Researcher: The target is an acylphosphatase from Chlorobium sp., and the starting design is a 91-residue minibinder.

Target: MTKRVRLHVSGLVQGVGFRKLIERVACGHSLDGWVRNQPDGRVEIEAQVPAKDVEELLKKAGCGSSMSQVTEIKITDLLPDEKQKGLTIRF

Starting design: SLRFFKRYKKLTEKLLKSGMSPDKALKRLAKFVKRGAKKGKVSKELADNQVDMLDYHAREAKKMRDKKEARAYLENVKRNAELRIKFLENQ

In silico complex, binder last:
Amino acid sequence: MTKRVRLHVSGLVQGVGFRKLIERVACGHSLDGWVRNQPDGRVEIEAQVPAKDVEELLKKAGCGSSMSQVTEIKITDLLPDEKQKGLTIRF
Amino acid sequence: SLRFFKRYKKLTEKLLKSGMSPDKALKRLAKFVKRGAKKGKVSKELADNQVDMLDYHAREAKKMRDKKEARAYLENVKRNAELRIKFLENQ
């Protein structure tokens, strides 16, 4: 079963290699979606993964990179999108 | 590194007051970080991640028609620097 989720990650999360961390998680799992910085300082991640992998995504995002400090993650369930393929960095 | 980020924050504050377009201000900050890395005042890894963020924010700010939205990207950089300074002071 595939789930699509939106994550908003707060803290010291921009400029610390966080997007590269998410890219590595995507390579290790069947993760489609994108990641982008927001002007309010959060990182926004949209991910479509097997439902069993959502917890690991949240765990990896919560730990962050060695240079980051995550203070909060908000998660929202979305409807699956069959056209979303692979992870992209959005600008 | 603490002294570098305090100077980086002061430069960001100066650029916010100057009325310089946010995209140009963000590019100037990227040059400041690159020079700091060349002089050994900040690690190459952190500098590369900070420059990636600044370049991304500059591209996003240039797309904005609303001056408040474009300025938010530069304000984000100030907050990011403040968080970094607090992190370094607490180590």

How does the binder sit?

Modeller: Its third helix runs along the target's loop at Gln14, Gly15 and Val16, also reaching Met67, Asn37 and Phe91. Its fourth helix covers the target's Leu12 and Pro39 and hydrogen-bonds to Gln14. All structures and binding effects here are computed predictions, not measurements.

Researcher: The first mutant changes the binder's glutamate 60 to isoleucine and leucine 83 to asparagine. The original residues rest against the target's Phe91 and Leu12, respectively.

Modeller: The predicted effect is negative, and the binder has no reliable placement. Asparagine may be too polar for the target's Leu12, though either substitution could be responsible.

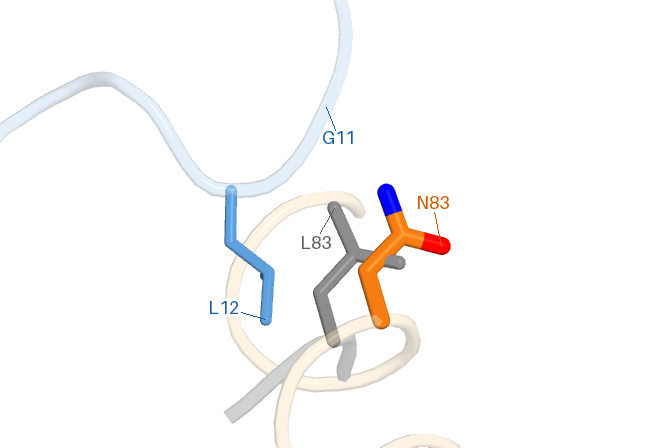
Leucine 83 to asparagine near the target's Gly11 and Leu12, with the old side chain gray, the new one orange and target residues blue. Each close-up shows one of several predicted models, with close polar atoms joined by dashes; the discussion ignores those that don't recur across predictions.

Researcher: What about glutamate 45 to isoleucine and leucine 46 to isoleucine, both touching the target's Met67?

Modeller: The pair is predicted to be harmless, with no real gain, so the parent sequence stays. Binder Ile46 keeps the contact while Ile45 drops it, suggesting that one hydrophobic neighbor suffices.

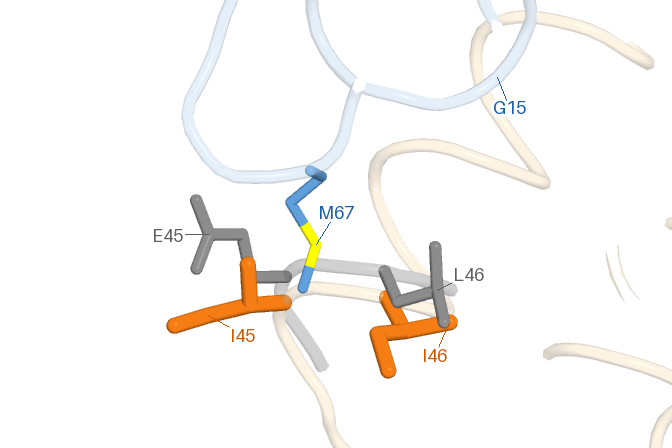
Leucine 46 to isoleucine and glutamate 45 to isoleucine, with the target's Gly15 and Met67.

Researcher: Suppose glutamate 45 to isoleucine comes with histidine 57 to leucine. The glutamate touches target Met67; the histidine bonds to target Gln14 and touches Asn37.

Modeller: That is predicted to be harmful, leaving the arrangement uncertain. Since Ile45 is tolerated in the previous mutant, suspicion falls on losing the histidine's hydrogen bond.

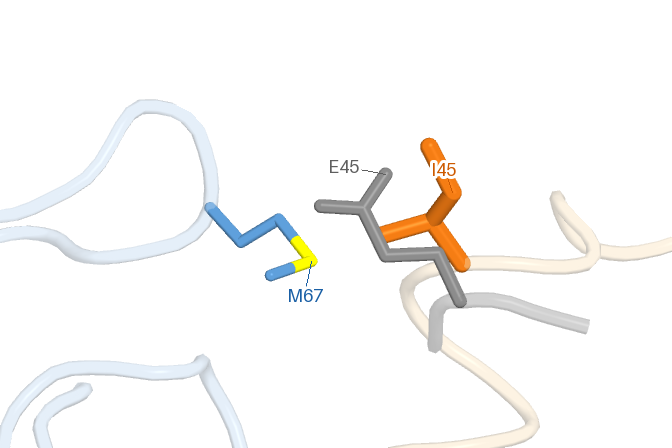
Glutamate 45 to isoleucine beside the target's Met67.

Researcher: And glutamate 60 to arginine with tyrosine 73 to phenylalanine? Their target partners are Phe91 and Pro39.

Modeller: The predicted effect is strongly negative, and no dependable complex emerges. One substitution reverses a charge and the other removes a hydroxyl; their effects cannot be separated.

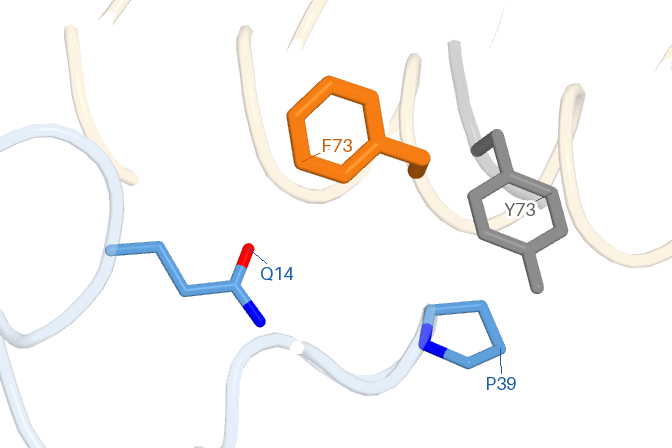
Tyrosine 73 to phenylalanine near the target's Gln14 and Pro39, with the mutant laid onto the earlier design's pose.

Researcher: Next is asparagine 49 to alanine with tyrosine 73 to lysine. The asparagine lies against target Gly15 and Val16, the tyrosine against Pro39.

Modeller: This mutant is predicted to be very harmful, with no settled position. Shrinking one side chain and losing an aromatic ring may weaken both helices' hold.

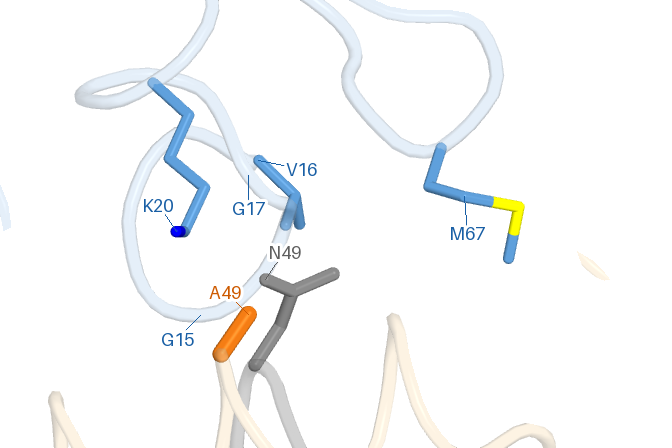
Asparagine 49 to alanine, with the target's Gly15, Val16, Gly17, Lys20 and Met67.

Researcher: Take tyrosine 56 to serine and arginine 59 to lysine. Both touch target Phe91, and the tyrosine also lies against Asn37 and Arg90, bonding to their backbones.

Modeller: The predicted effect is positive, and this becomes the parent sequence. Binder Ser56 keeps only the Phe91 contact, Lys59 has no consistent partner, and Asn49 gains a bond to the target's Gly17 backbone. Contacts are lost overall, so they explain little; perhaps less bulk lets the helix settle.

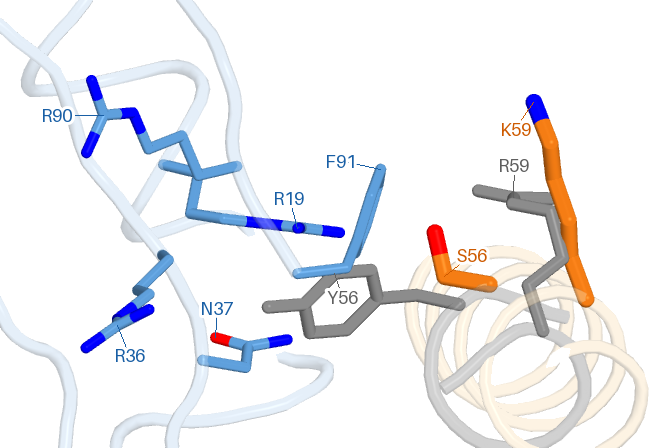
Tyrosine 56 to serine and arginine 59 to lysine, with the target's Arg19, Arg36, Asn37, Arg90 and Phe91.

Researcher: How about glutamine 50 to aspartate and arginine 84 to glutamate? The glutamine bonds to the target's Gly15 backbone, and the arginine touches Leu12.

Modeller: Together they are predicted to be very harmful, and the docking becomes unreliable. Two carboxylates may be costly to bury, and neither can donate a hydrogen bond to a backbone carbonyl.

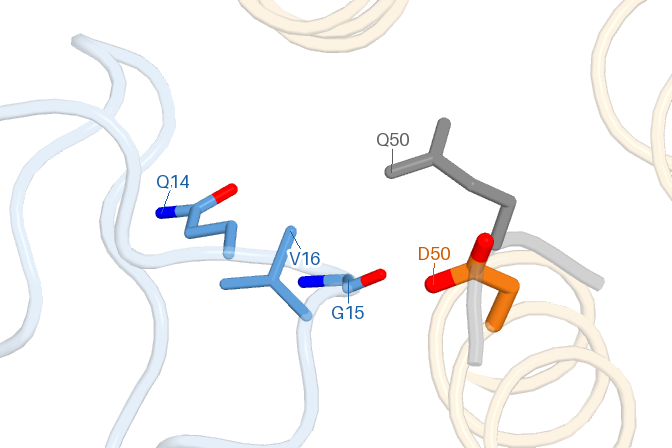
Glutamine 50 to aspartate beside the target's Gln14, Gly15 and Val16.

Researcher: Now leucine 46 to isoleucine with phenylalanine 87 to serine. In this parent sequence they touch target Met67 and Gln69.

Modeller: This is predicted to be helpful, and both are carried forward. Binder Ile46 keeps its contact, Ser87 hydrogen-bonds to target Gln69, and binder Asp52 gains a salt bridge with target Arg19. A hydroxyl plausibly suits the glutamine's amide better than a ring does, though serine's contribution is not isolated.

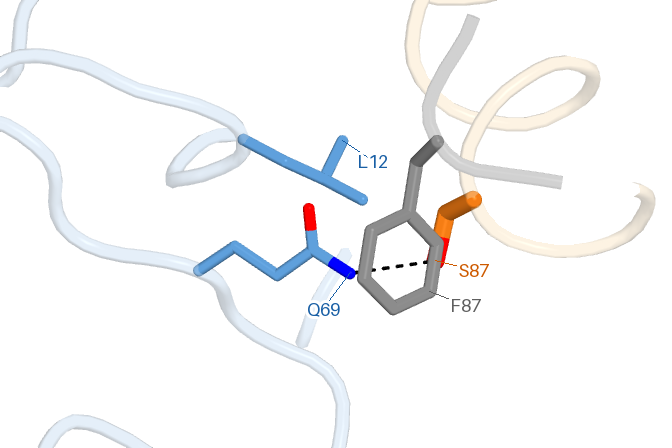
Phenylalanine 87 to serine, with the target's Leu12 and Gln69.

Researcher: What of aspartate 52 to histidine and glutamate 60 to aspartate? The first makes that salt bridge, and the second touches target Phe91.

Modeller: The predicted effect is strongly negative, with no trustworthy binding geometry. Histidine removes the charge that complements target Arg19, and aspartate may be too short to reach Phe91.

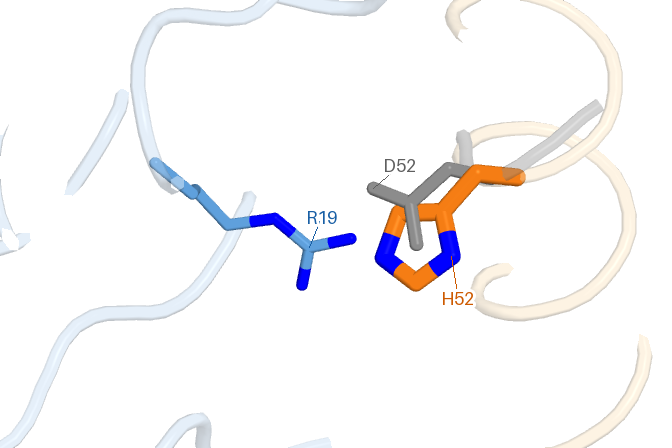
Aspartate 52 to histidine beside the target's Arg19.

Researcher: Consider alanine 72 to glutamine and asparagine 80 to arginine. The alanine grazes target Pro39, while the asparagine bonds to the Gln14 backbone.

Modeller: They are predicted to be very harmful, and the binder's position is unresolved. A backbone bond needs precise reach, which the much longer arginine probably lacks.

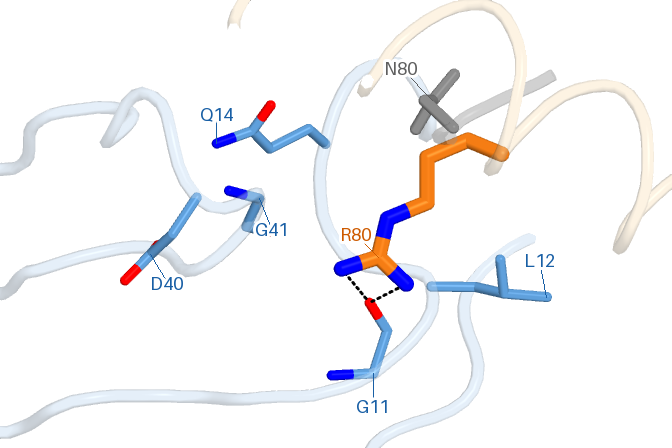
Asparagine 80 to arginine, with the target's Gly11, Leu12, Gln14, Asp40 and Gly41.

Researcher: Then lysine 59 to tyrosine and arginine 84 to isoleucine? The lysine now touches target Phe91, and the arginine bonds to the Gly15 backbone.

Modeller: The predicted effect is neutral, so neither is kept. Binder Tyr59 still meets target Phe91, Ile84 rests against Leu12, and binder Gln50 takes over bonding to Gly15. The arginine's bond appears replaceable.

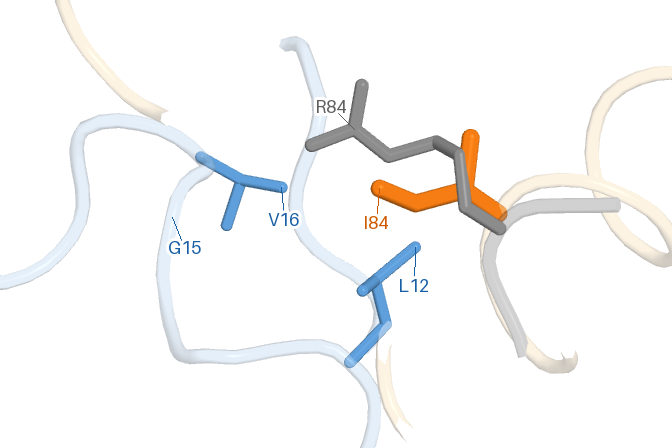
Arginine 84 to isoleucine, with the target's Leu12, Gly15 and Val16.

Researcher: Another mutant has histidine 57 to leucine and arginine 79 to glutamine. The originals bond to target Gln14 and the Pro39 backbone.

Modeller: It is predicted to be harmful. Binder Leu57 only brushes target Gln14, Asn37 and Gln38, and Gln79 makes no lasting contact. Losing two hydrogen bonds is the likely cost.

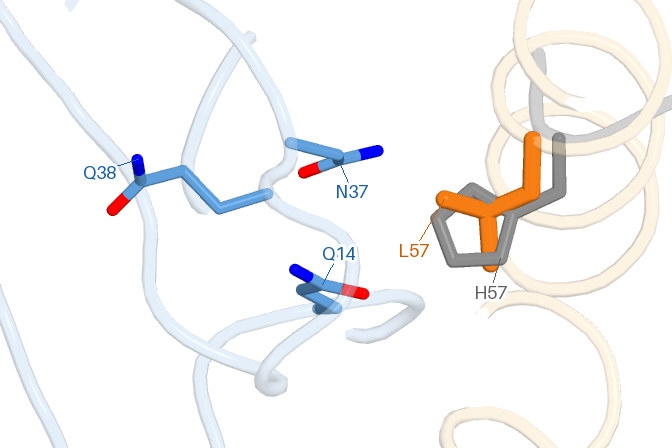
Histidine 57 to leucine near the target's Gln14, Asn37 and Gln38.

Researcher: What happens with asparagine 76 to glycine and asparagine 80 to arginine? Binder Asn76 touches target Pro39 and bonds to Gln14 and the Gly41 backbone; Asn80 bonds to the Gln14 backbone.

Modeller: The predicted effect is severely negative, and the complex is poorly defined. Both amides that hold target Gln14 are gone, and glycine may also loosen the helix.

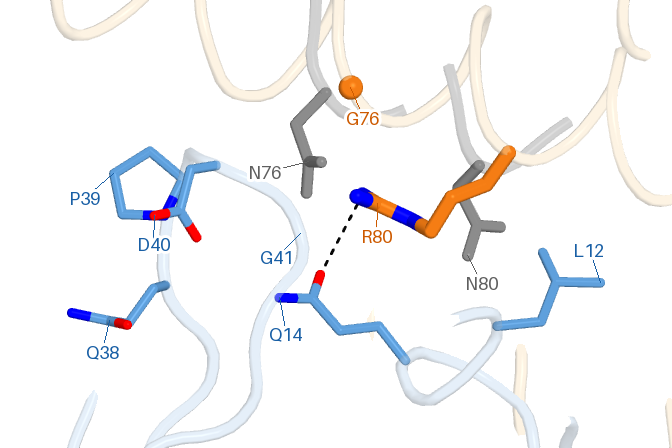
Asparagine 80 to arginine and asparagine 76 to glycine, with the target's Leu12, Gln14 and Gln38 through Gly41.

Researcher: And methionine 53 to phenylalanine with arginine 84 to leucine? The methionine covers target Gln14 and Gly15, and the arginine bonds to the Gly15 backbone.

Modeller: These are predicted to be helpful, giving a new parent sequence. Binder Phe53 covers the same residues and Leu84 meets target Leu12. Binder Asn49 gains a bond to target Lys20, and binder Gln50 one to the Gly15 backbone. A flat ring may fit well over glycine, and leucine suits a hydrophobic partner, but the credit cannot be divided.

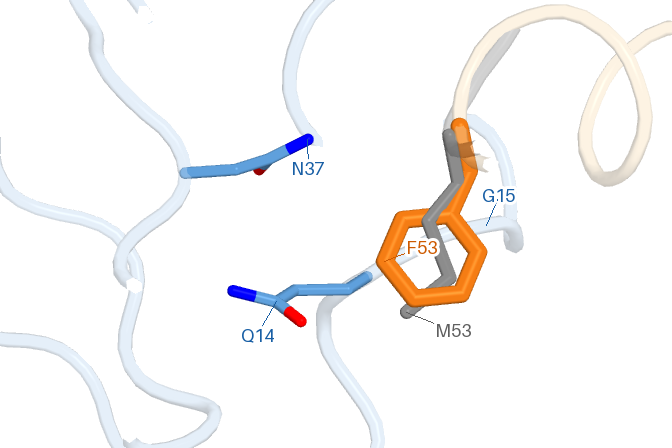
Methionine 53 to phenylalanine, with the target's Gln14, Gly15 and Asn37.

Researcher: Next come phenylalanine 53 to tyrosine, over target Gln14 and Gly15, and tyrosine 73 to methionine, against Pro39.

Modeller: The predicted effect is strongly negative. Both new residues keep those contacts, but binder Asn76 loses target Gln14 and Pro39, and binder Asn49 loses Lys20. The damage may come indirectly, from displacing these neighbors.

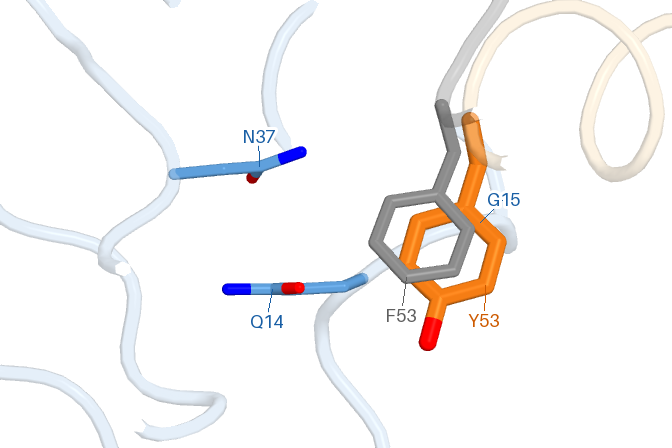
Phenylalanine 53 to tyrosine, with the target's Gln14, Gly15 and Asn37.

Researcher: How about serine 56 to alanine and asparagine 76 to arginine? The serine touches target Phe91, and the asparagine engages Gln14, Pro39 and Gly41.

Modeller: That is predicted to be harmful. Binder Ala56 still touches target Phe91, but Arg76 keeps only Pro39, losing both hydrogen bonds. Binder Asp52 also switches from target Arg19 to Lys20, suggesting that the interface shifts around the longer side chain.

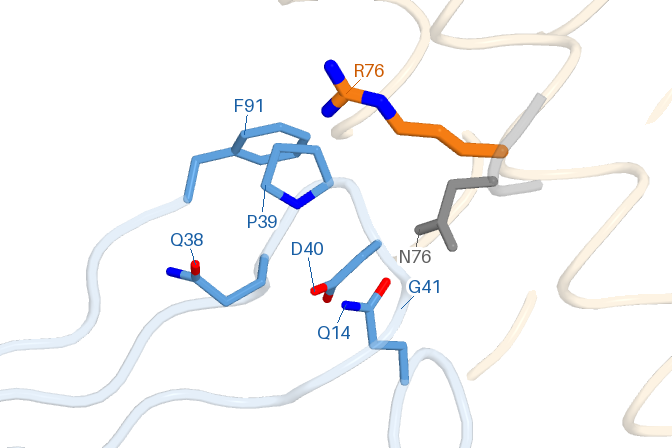
Asparagine 76 to arginine, with the target's Gln14, Gln38 through Gly41, and Phe91.

Researcher: Suppose we take asparagine 76 to tryptophan and asparagine 80 to leucine. Both asparagines bond to target Gln14, and the first also engages Pro39 and Gly41.

Modeller: The mutant is predicted to be very harmful, with no credible placement. Bulky, largely nonpolar groups probably leave the target's polar atoms without partners.

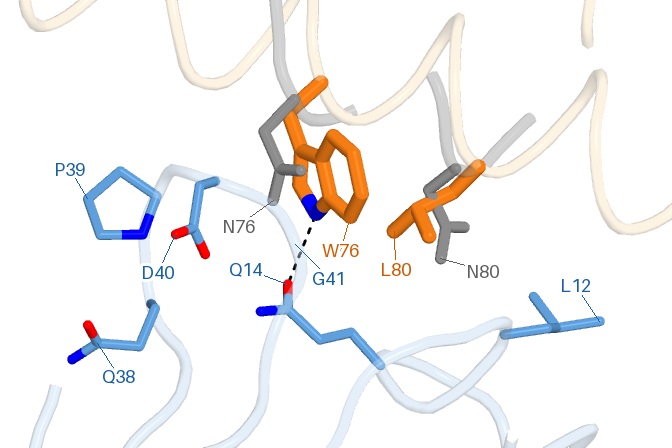
Asparagine 76 to tryptophan and asparagine 80 to leucine, with the target's Leu12, Gln14 and Gln38 through Gly41.

Researcher: What about glutamine 50 to leucine with phenylalanine 53 to tyrosine? The glutamine bonds to the target's Gly15 backbone, and the ring covers Gln14 and Gly15.

Modeller: The predicted effect is negative. Binder Leu50 only skims target Gly15 and cannot make that bond, a likely cost. Tyr53 keeps the ring's contacts, so they do not show whether its hydroxyl also hurts.

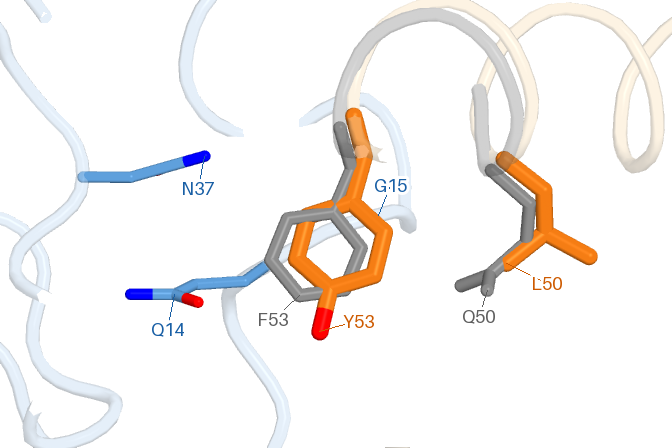
Phenylalanine 53 to tyrosine and glutamine 50 to leucine, with the target's Gln14, Gly15 and Asn37.

Researcher: And tyrosine 73 to isoleucine with asparagine 76 to valine? Both touch target Pro39, and the asparagine bonds to Gln14 and Gly41.

Modeller: They are predicted to be harmful. Binder Ile73 hardly reaches target Pro39, Val76 rests against Asp40 without hydrogen bonds, and binder Arg79 loses its bond to Pro39. These branched, nonpolar side chains seem poor replacements for a ring and an amide.

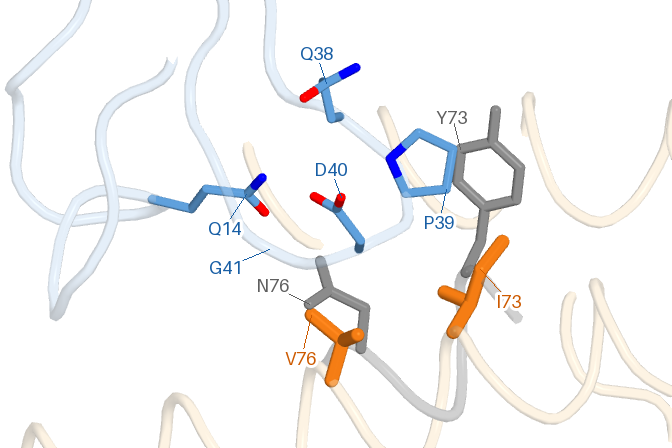
Asparagine 76 to valine and tyrosine 73 to isoleucine, with the target's Gln14 and Gln38 through Gly41.

Researcher: Which design comes out best?

Modeller: The parent sequence carrying Ile46, Phe53, Ser56, Lys59, Leu84 and Ser87. Its predicted binding is far better than the starting design's, and its interface is modelled with confidence.

Final design: SLRFFKRYKKLTEKLLKSGMSPDKALKRLAKFVKRGAKKGKVSKEIADNQVDFLDSHAKEAKKMRDKKEARAYLENVKRNAELLIKSLENQ

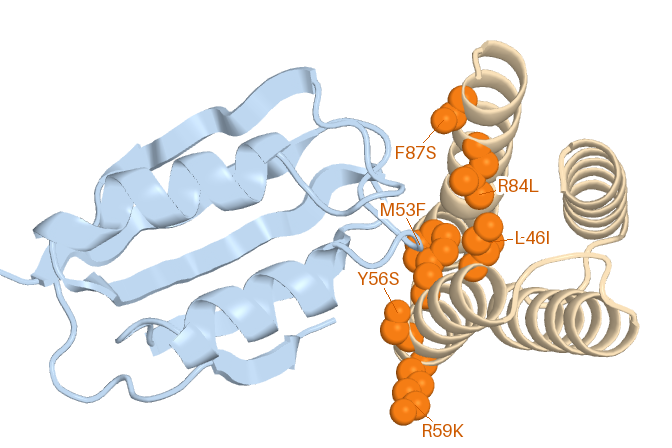
The whole final complex, with the target pale blue, the binder pale orange and side chains that differ from the start as orange spheres.

Researcher: So what does this target want from a binder?

Modeller: The predictions favor compact amides at binder positions 76 and 80 to hold target Gln14, with binder Asn49 and Gln50 along the Gly15 loop. They favor phenylalanine at 53 over that loop, and tyrosine at 73 and arginine at 79 beside target Pro39. Hydrophobic side chains at binder 83 and 84 suit target Leu12, as one at 46 suits Met67. Around the edges, binder Asp52 pairs with target Arg19, binder Ser87 with Gln69, and binder Ser56 and Glu60 with Phe91.

They disfavor bulky or nonpolar replacements for the binder's Asn76 and Asn80, tyrosine at 53, leucine at 57, acids at 50 and 84 together, and replacing Glu60 or Tyr73. Because the substitutions come in pairs, each single-position preference remains an inference.